The target is an HTH marR-type domain-containing protein from Actinomycetes.

Target sequence: MVQAEDAPLGYLLYRVGAALRPEVAAMLRPLGLTLPEFVCLRMLSMSPGLSSAELSRNAGVTPQAMNAVLRKLEDTGAVARPASASSGRALPATLTGPGRALLKRAEGAVRIADGRILAKLSAPQQREFKRMLDKLGSD

Starting antibody Fv, with the heavy chain (HC) and light chain (LC) each numbered sequentially: VH: EVQLQESGPGLVKPSETLSLTCTVSGFSISSYAISWVRQPPGKGLEWLGVMLGSGYTFYNSVFKSRLTISKDNSKNQVSLKLSSVTAADTAVYYCARNDSTHDAFAYWGQGTLVTVSS VL: DIVLTQSPDSLAVSLGERATINCRASESLYVNGLEQLHWFQQKPGQPPKLLIYRASNRASGIPDRFSGSGSRTDFTLTISSLQAEDVAVYYCHQWKSESSTFGGGTKVEIK

Predicted structure:
């Protein structure tokens, strides 16, 4: 067996991600959401008005894939792009009332999936682990 | 043009199930959230629940145990079922569309009165 | 569930005078930079009609005499010069999270 301290960081993160993604996908399926769609809703909640280019970079997908995500969410009523009356141009994407409701439910489902992966760690270890991941991922 | 039309029996007996259908035209129910809202005679508006274009539903917690909202995409219809009705469920029932531009109920059906009486 | 409390329950105003309707929310309606509070007008035998969305924006076709203001928990609908056709019941409405709710309504009449 390869010891954790000898394994490349990318391999360790890949293994955790490979375990986590199916759990998240399974918990999101009853809500009619994919993982990229959930990420999009969450990012719009935290930073309203992000462009499709900004969203795609943060979600790790192509701009074309993110445009499809936004169209799907818009078509289901979860996301809106209000028009500016003065210019006729669409304003940046925002969550609708239904979209905010869906996101809240999805966040609860994702917490359950996260909990399944994190169950091997104590509560203090889980908090520290998330803090370290956030620090490493920050610009 | 966007239109919503409620239909169903105007009279329902106590303890039975109230069933209504919202038929829409000018848009697809797969692309918009549709809510049911009711108004008892002489009283205020009460939101019952919503069907998202994806098919996912949210219900008012007061009615959740008795309420089912469903859809038929091929008929462009959203349906409401409220079980175990009493006289308190007598109301005008509306379907309404959340408008992505306004993020508000911009479009309403004309409403249908349902009376619960023996 | 978020409770919306409207005041007054009814209001009689002379033609051409100002009518003011208040809506208080049990928690802040400020979400993602926007106030998630809307106003509706309902005349007898008709469905509600959207007047004001996101606290202060007039819906299409709504006369300038209707305006909305306020933020967080305290909101106001103002009719600057009441007309005969403005006799109706007015409702505030919110959809911040999972549940949507309406205020109890304010009946506006000509004095």
């Amino acid at each position: 067996m390869v010891q954790a301290e000898d394994a490349p960081l990318g391999y360790l993160l890949y293994r955790v991600g490979a375990a986590l993604r199916p759990e998240v996908a399974a918990m999101l399926r009853p809500l009619g959401l994919t993982l990229p769609e959930f990420v999009c809703l969450r990012m719009l909640s935290m930073s309203p008005g992000l462009s499709s280019a900004e969203l795609s970079r943060n979600a790790g997908v192509t701009p074309q894939a993110m445009n499809a995500v936004l169209r799907k969410l818009e078509d289901t009523g979860a996301v809106a792009r209000p028009a500016s009356a003065s210019s006729g141009r669409a304003l940046p994407a925002t969550l609708t009332g239904p979209g905010r409701a869906l996101l809240k439910r999805a966040e609860g489902a994702v917490r359950i999936a996260d909990g399944r992966i994190l169950a091997k760690l104590s509560a203090p270890q889980q908090r520290e682990f998330k803090r370290m991941l956030d620090k490493l991922g920050s610009d | 043009e966007v239109q919503l039309q409620e239909s169903g029996p105007g009279l329902v007996k106590p303890s039975e199930t109230l069933s209504l259908t919202c038929t829409v035209s000018g848009f697809s129910i797969s692309s918009y959230a549709i809510s049911w809202v009711r108004q008892p005679p002489g009283k205020g508006l009460e939101w019952l629940g919503v069907m998202l274009g994806s098919g996912y539903t949210f219900y008012n917690s007061v009615f959740k145990s008795r309420l089912t909202i469903s859809k038929d995409n091929s008929k462009n219809q959203v349906s409401l079922k409220l079980s175990s009705v009493t006289a308190a469920d007598t109301a005008v029932y509306y379907c309404a569309r959340n408008d992505s531009t306004h993020d508000a109920f911009a479009y309403w059906g004309q409403g249908t009165l349902v009376t619960v009486s023996s | 569930d978020i409770v919306l409390t409207q005041s007054p329950d009814s209001l009689a105003v002379s033609l051409g005078e100002r009518a003011t309707i208040n809506c208080r929310a049990s928690e802040s309606l400020y979400v993602n930079g926007l106030e998630q509070l809307h106003w509706f007008q309902q005349k007898p035998g008709q469905p509600p009609k959207l007047l004001i969305y996101r606290a202060s924006n007039r819906a299409s076709g709504i006369p300038d005499r209707f305006s909305g203001s306020g933020s967080r928990t305290d909101f106001t609908l103002t009719i600057s010069s009441l007309q005969a056709e403005d006799v109706a019941v007015y409702y505030c409405h919110q959809w911040k999270s999972e549940s949507s709710t309406f205020g109890g309504g304010t009946k506006v009449e000509i004095k």

All structures and binding outcomes described here were computed rather than measured.

The first design changed LC glutamine 36 to glutamate. In CDR-L1, the glutamine had rested against the target's Arg100 and hydrogen-bonded to it. The mutation was predicted to stabilize the complex and entered the working design. Glutamate kept the packing and formed a salt bridge, probably benefiting from a complementary charge on a side chain of nearly the same shape.

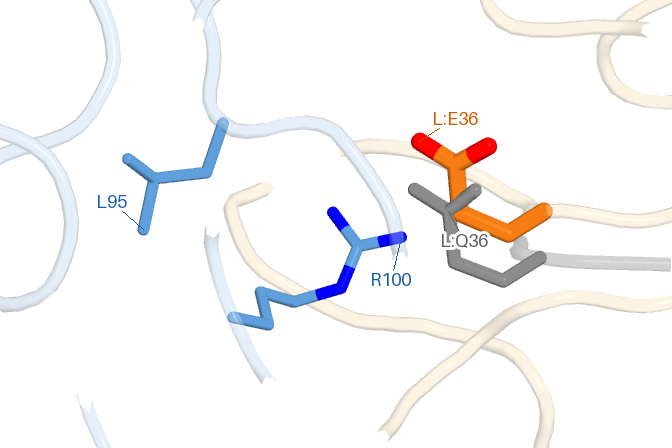
LC glutamine 36 to glutamate beside target Leu95 and Arg100, with the old side chain gray, the new one orange and target residues blue. The close-ups each come from a single predicted structure, whose polar contacts are dashed; the description keeps to bonds found in a majority of the models.

The next design combined HC tyrosine 56 to phenylalanine, HC aspartate 103 to asparagine and LC glutamate 36 to lysine. The tyrosine had touched the target's Pro30, Leu31 and Leu102 and hydrogen-bonded to Arg105, while both acids had paired with Arg100. The set was predicted to destabilize the complex severely, and no reliable binding mode emerged. Replacing two acids near an arginine, one with a positive residue, was a plausible cause, though the lost hydroxyl may also have mattered.

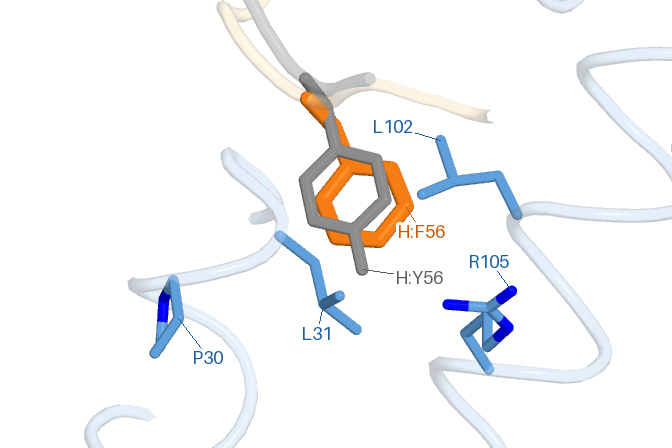
HC tyrosine 56 to phenylalanine, with target Pro30, Leu31, Leu102 and Arg105.

HC isoleucine 34 to leucine was then tried with LC asparagine 32 to aspartate and LC tryptophan 95 to asparagine. The isoleucine had no consistent target contact, the asparagine had hydrogen-bonded to the backbone of target Ser45, and the tryptophan had lain against Gly97 and Pro98. Together, the mutations were predicted to destabilize the complex. LC Asp32 gained a salt bridge to target Arg100, whereas LC Asn95 retained only a backbone hydrogen bond to that arginine. Lost aromatic packing may have outweighed the new charge pair, but this design could not separate the effects.

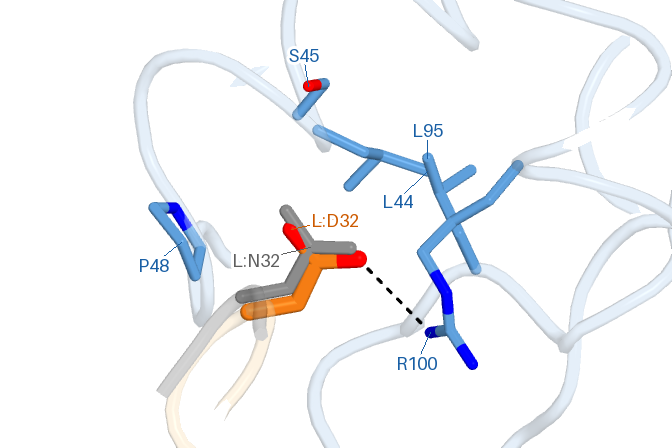
LC asparagine 32 to aspartate, with target Ser45, Pro48 and Arg100.

HC isoleucine 29 to valine shortened a CDR-H1 residue that made no lasting contact with the target. Predicted stability was essentially unchanged, and the working design kept isoleucine. Valine likewise formed no steady contact, so the missing carbon apparently mattered little.

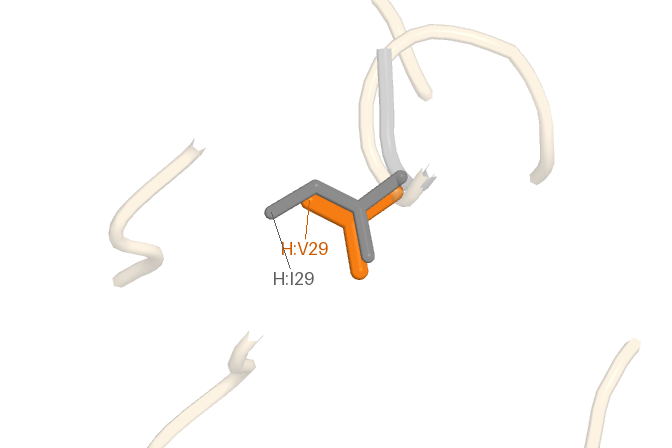
HC isoleucine 29 to valine, with no target residue near enough to draw.

In CDR-H2, HC leucine 52 to tyrosine replaced a side chain that had leaned on the target's Pro98. A large destabilization was predicted. The model gave no dependable arrangement of the partners, suggesting that a rigid aromatic ring fitted poorly in the space leucine had filled.

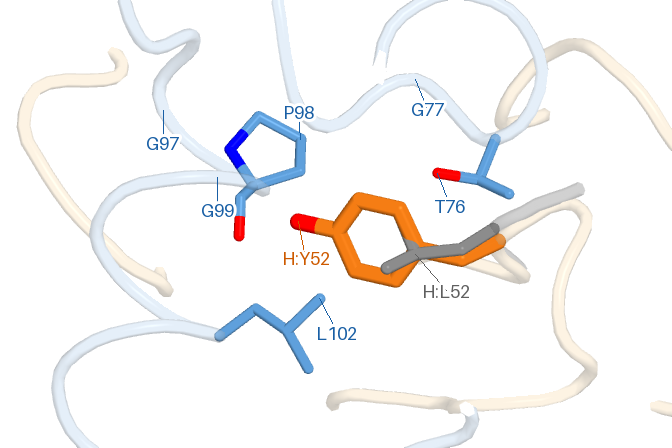
HC leucine 52 to tyrosine, overlaid on the earlier design's pose near target Thr76, Pro98 and Leu102.

LC valine 31 to glutamate altered a CDR-L1 residue that had nestled against target Arg100. This was predicted to destabilize the complex greatly, leaving the binding mode uncertain. An acid near an arginine was evidently not enough. Valine may have supplied a nonpolar surface that glutamate could not replace.

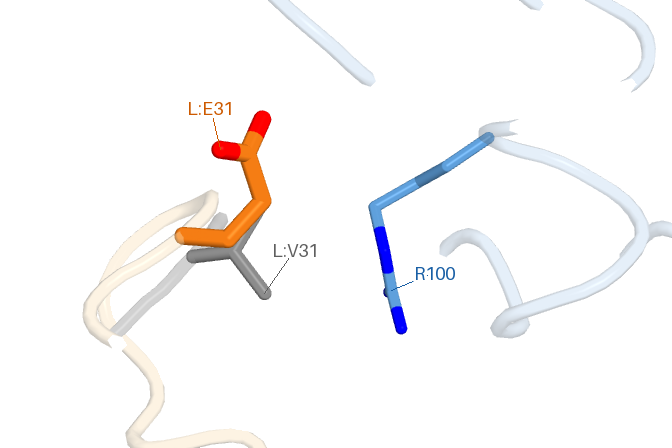
LC valine 31 to glutamate, beside target Arg100.

LC asparagine 32 to aspartate was next tested alone, again replacing the amide bonded to the backbone of target Ser45. It was predicted to stabilize the complex and joined LC Glu36 in the working design. The aspartate touched the target's Pro48 and Arg100 and formed a salt bridge with the latter, while LC Trp95 lost its backbone hydrogen bond to that arginine. As at LC position 36, adding charge without adding bulk seemed to suit the site.

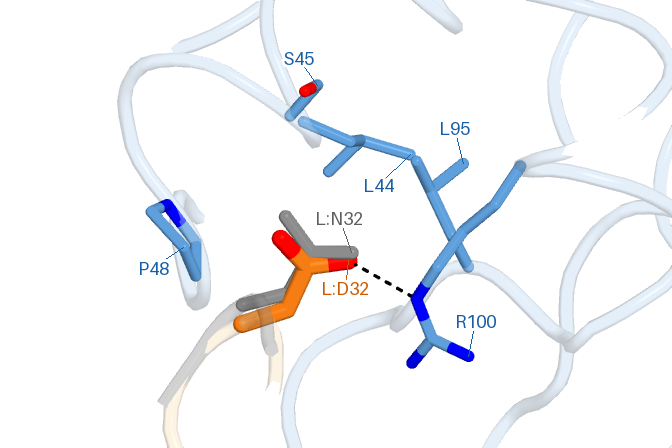
LC asparagine 32 to aspartate, near target Leu44, Ser45, Pro48, Leu95 and Arg100.

HC phenylalanine 58 to tryptophan enlarged a ring that had sat against Ala101, Leu102 and Arg105 on a target helix. The prediction was a strong destabilization of the complex. Tryptophan reached Pro98 but left Leu102, HC Leu52 shifted the opposite way, and LC Asp32 lost its salt bridge. The larger ring probably disturbed a close fit, which new contacts elsewhere did not make up for.

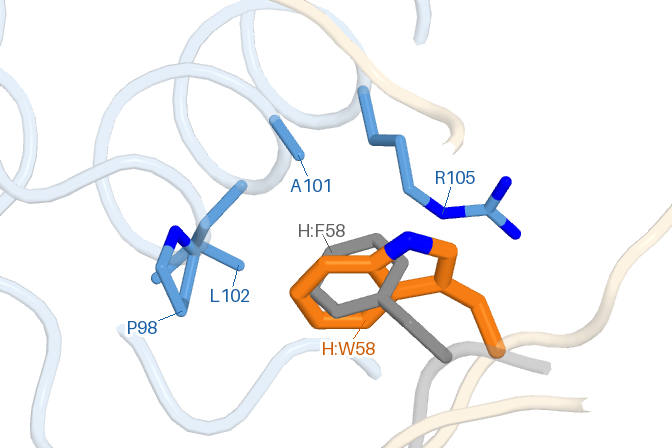
HC phenylalanine 58 to tryptophan, with target Pro98, Ala101, Leu102 and Arg105.

LC tryptophan 95 to asparagine, now on its own, removed the CDR-L3 ring that covered target Pro98. The complex was predicted to be greatly destabilized. Asparagine made only a backbone hydrogen bond to target Arg100, and LC Arg54 lost its hydrogen bond to target Thr94. A small amide presumably could not replace the broad face an aromatic ring offers to proline. This also made it the likely liability in the earlier combination with LC Asp32.

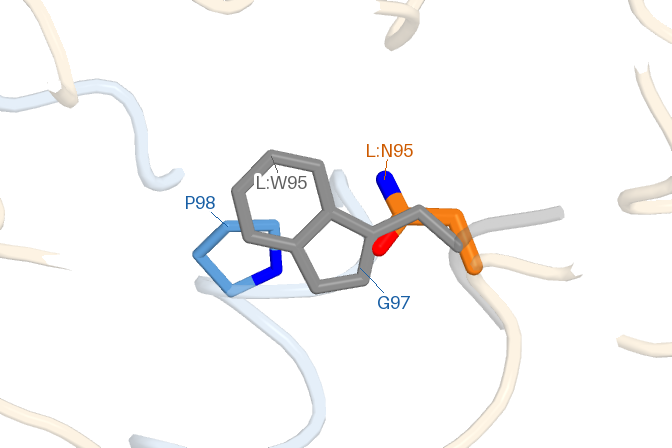
LC tryptophan 95 to asparagine, beside target Gly97 and Pro98.

Farther along that loop, LC glutamate 98 to tryptophan replaced an acid that had touched target Ala101 and formed a salt bridge with Arg105. It was predicted to destabilize the complex sharply. No credible pose was found, perhaps because the mutation both removed a charge pair and introduced considerable bulk.

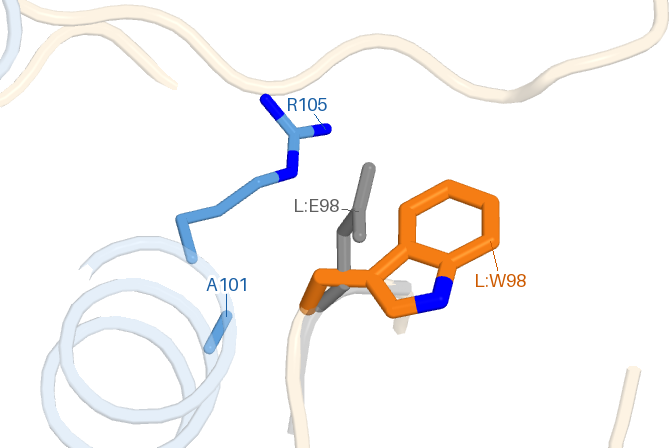
LC glutamate 98 to tryptophan, with target Ala101 and Arg105.

HC leucine 52 to phenylalanine revisited the contact with target Pro98. A large loss of stability was predicted. The ring still met the proline, but HC Gly53 lost its backbone hydrogen bond to target Thr76, and HC Ser54 lost its packing there, although HC Ser31 gained a backbone bond to that threonine. Taken with the tyrosine result, this suggested that aromatic bulk here unsettled CDR-H2, with or without a hydroxyl.

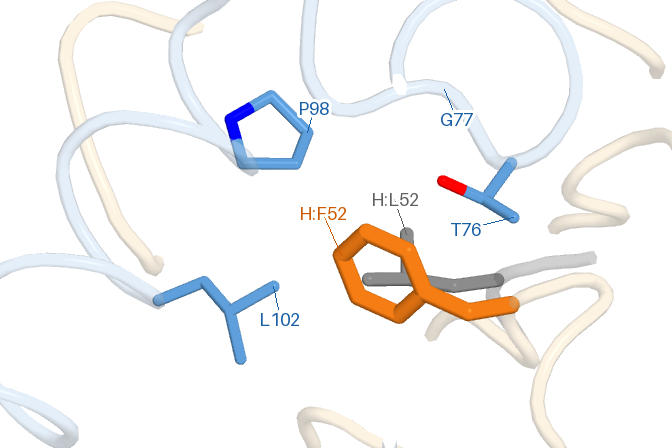
HC leucine 52 to phenylalanine, with target Thr76, Gly77, Pro98 and Leu102.

LC serine 97 to aspartate changed a residue that had only grazed the target's Gly97, Pro98, Arg100 and Ala101. It was predicted to leave the complex about as stable as before and was not retained. Aspartate did form a salt bridge with target Lys104, and the contacts did not explain why this brought no clear benefit.

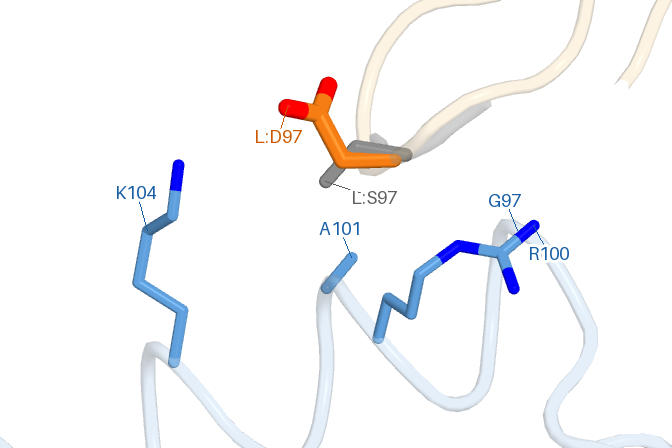
LC serine 97 to aspartate, with target Gly97, Arg100, Ala101 and Lys104.

HC tyrosine 56 to isoleucine replaced the ring that had contacted target Leu31 and Leu102 and hydrogen-bonded to Arg105. The mutation was predicted to destabilize the complex. Of those partners, isoleucine kept only Leu31. Target Arg105 also lost its salt bridge with LC Glu98, while gaining a bond to the backbone of HC Thr57. Tyrosine's reach and polar tip probably let it serve both the leucines and the arginine.

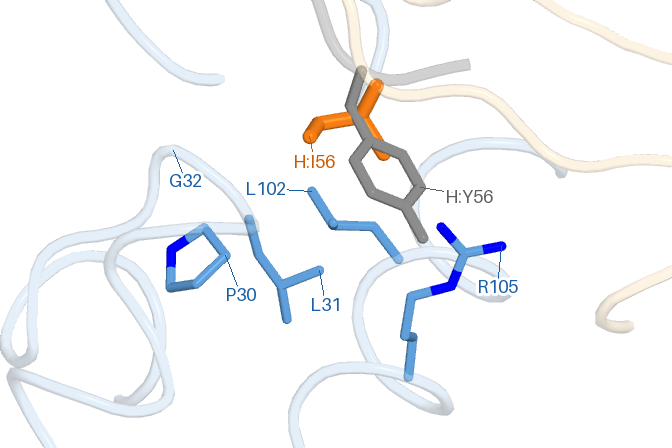
HC tyrosine 56 to isoleucine, with target Leu31, Leu102 and Arg105.

Another design brought together HC serine 54 to lysine, HC tyrosine 56 to lysine and LC valine 31 to proline. On the target, the serine had touched Thr76, the tyrosine Leu31, Leu102 and Arg105, and the valine Arg100. Severe destabilization was predicted, with no trustworthy pose. Lysine might have repelled Arg105 and proline might have distorted CDR-L1, but no single cause could be assigned.

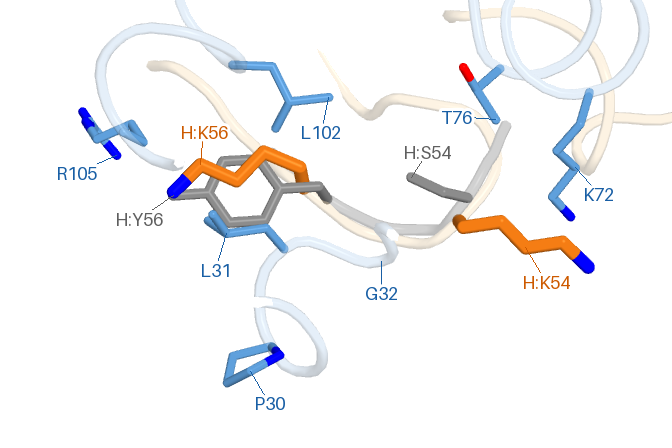
HC tyrosine 56 to lysine and HC serine 54 to lysine, overlaid on the earlier design's pose near target Leu31, Lys72, Thr76 and Arg105.

HC serine 30 to asparagine, HC serine 54 to threonine and HC threonine 101 to serine were then combined. HC Ser54 had rested on target Thr76, while HC Ser30 had only brushed target Asp75, and HC Thr101 the target loop from Ala80 to Ala83. These mutations were predicted to stabilize the complex, and all were kept. The contacts hardly changed and offered no clear explanation. The added methyl of HC Thr54 may have improved the fit against target Thr76, but none of the mutations was tested alone.

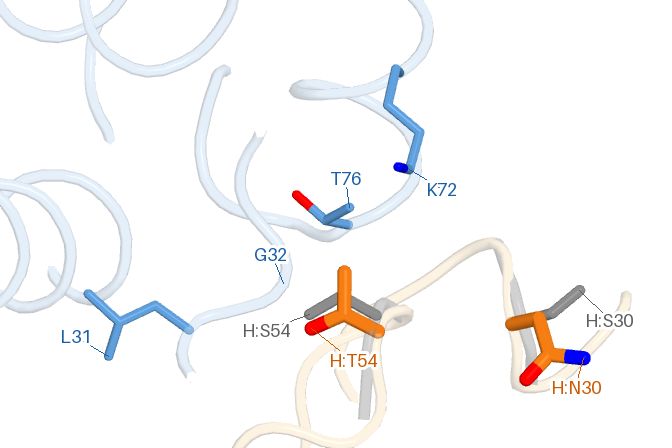
HC serine 54 to threonine and HC serine 30 to asparagine, with target Leu31, Gly32, Lys72 and Thr76.

That design was the best overall, carrying LC Asp32 and Glu36 with HC Asn30, Thr54 and Ser101. Its interface was modelled with confidence, and its complex was predicted to be far more stable than the starting one.

Final sequence: VH: EVQLQESGPGLVKPSETLSLTCTVSGFSINSYAISWVRQPPGKGLEWLGVMLGTGYTFYNSVFKSRLTISKDNSKNQVSLKLSSVTAADTAVYYCARNDSSHDAFAYWGQGTLVTVSS VL: DIVLTQSPDSLAVSLGERATINCRASESLYVDGLEELHWFQQKPGQPPKLLIYRASNRASGIPDRFSGSGSRTDFTLTISSLQAEDVAVYYCHQWKSESSTFGGGTKVEIK

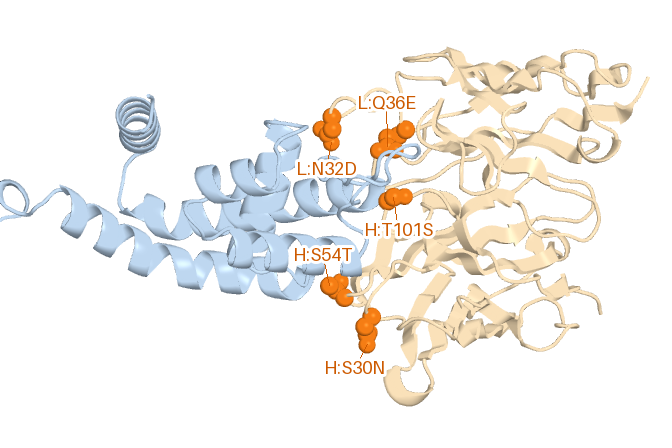
The final complex, with the target pale blue, the binder pale orange and side chains differing from the start shown as orange spheres.

The predictions favored a binder that met the target's Arg100 with acids at LC positions 32 and 36, while keeping nonpolar valine at LC 31. Target Pro98 was best served by tryptophan at LC 95 and leucine at HC 52. The patch around target Leu31, Leu102 and Arg105 favored tyrosine at HC 56 and phenylalanine at HC 58, with glutamate at LC 98 pairing with the arginine. Small polar residues suited HC 54 beside target Thr76, and HC Asp103 held a hydrogen bond to the backbone of target Gly97, although neither position was varied alone.

The predictions argued against aromatic rings at HC 52, tryptophan at HC 58 or LC 98, and giving up the rings at HC 56 or LC 95. Lysines near the target's arginines appeared only in unfavorable combinations. Extra negative charge was favored selectively, where an acid replaced an amide of similar shape within reach of target Arg100.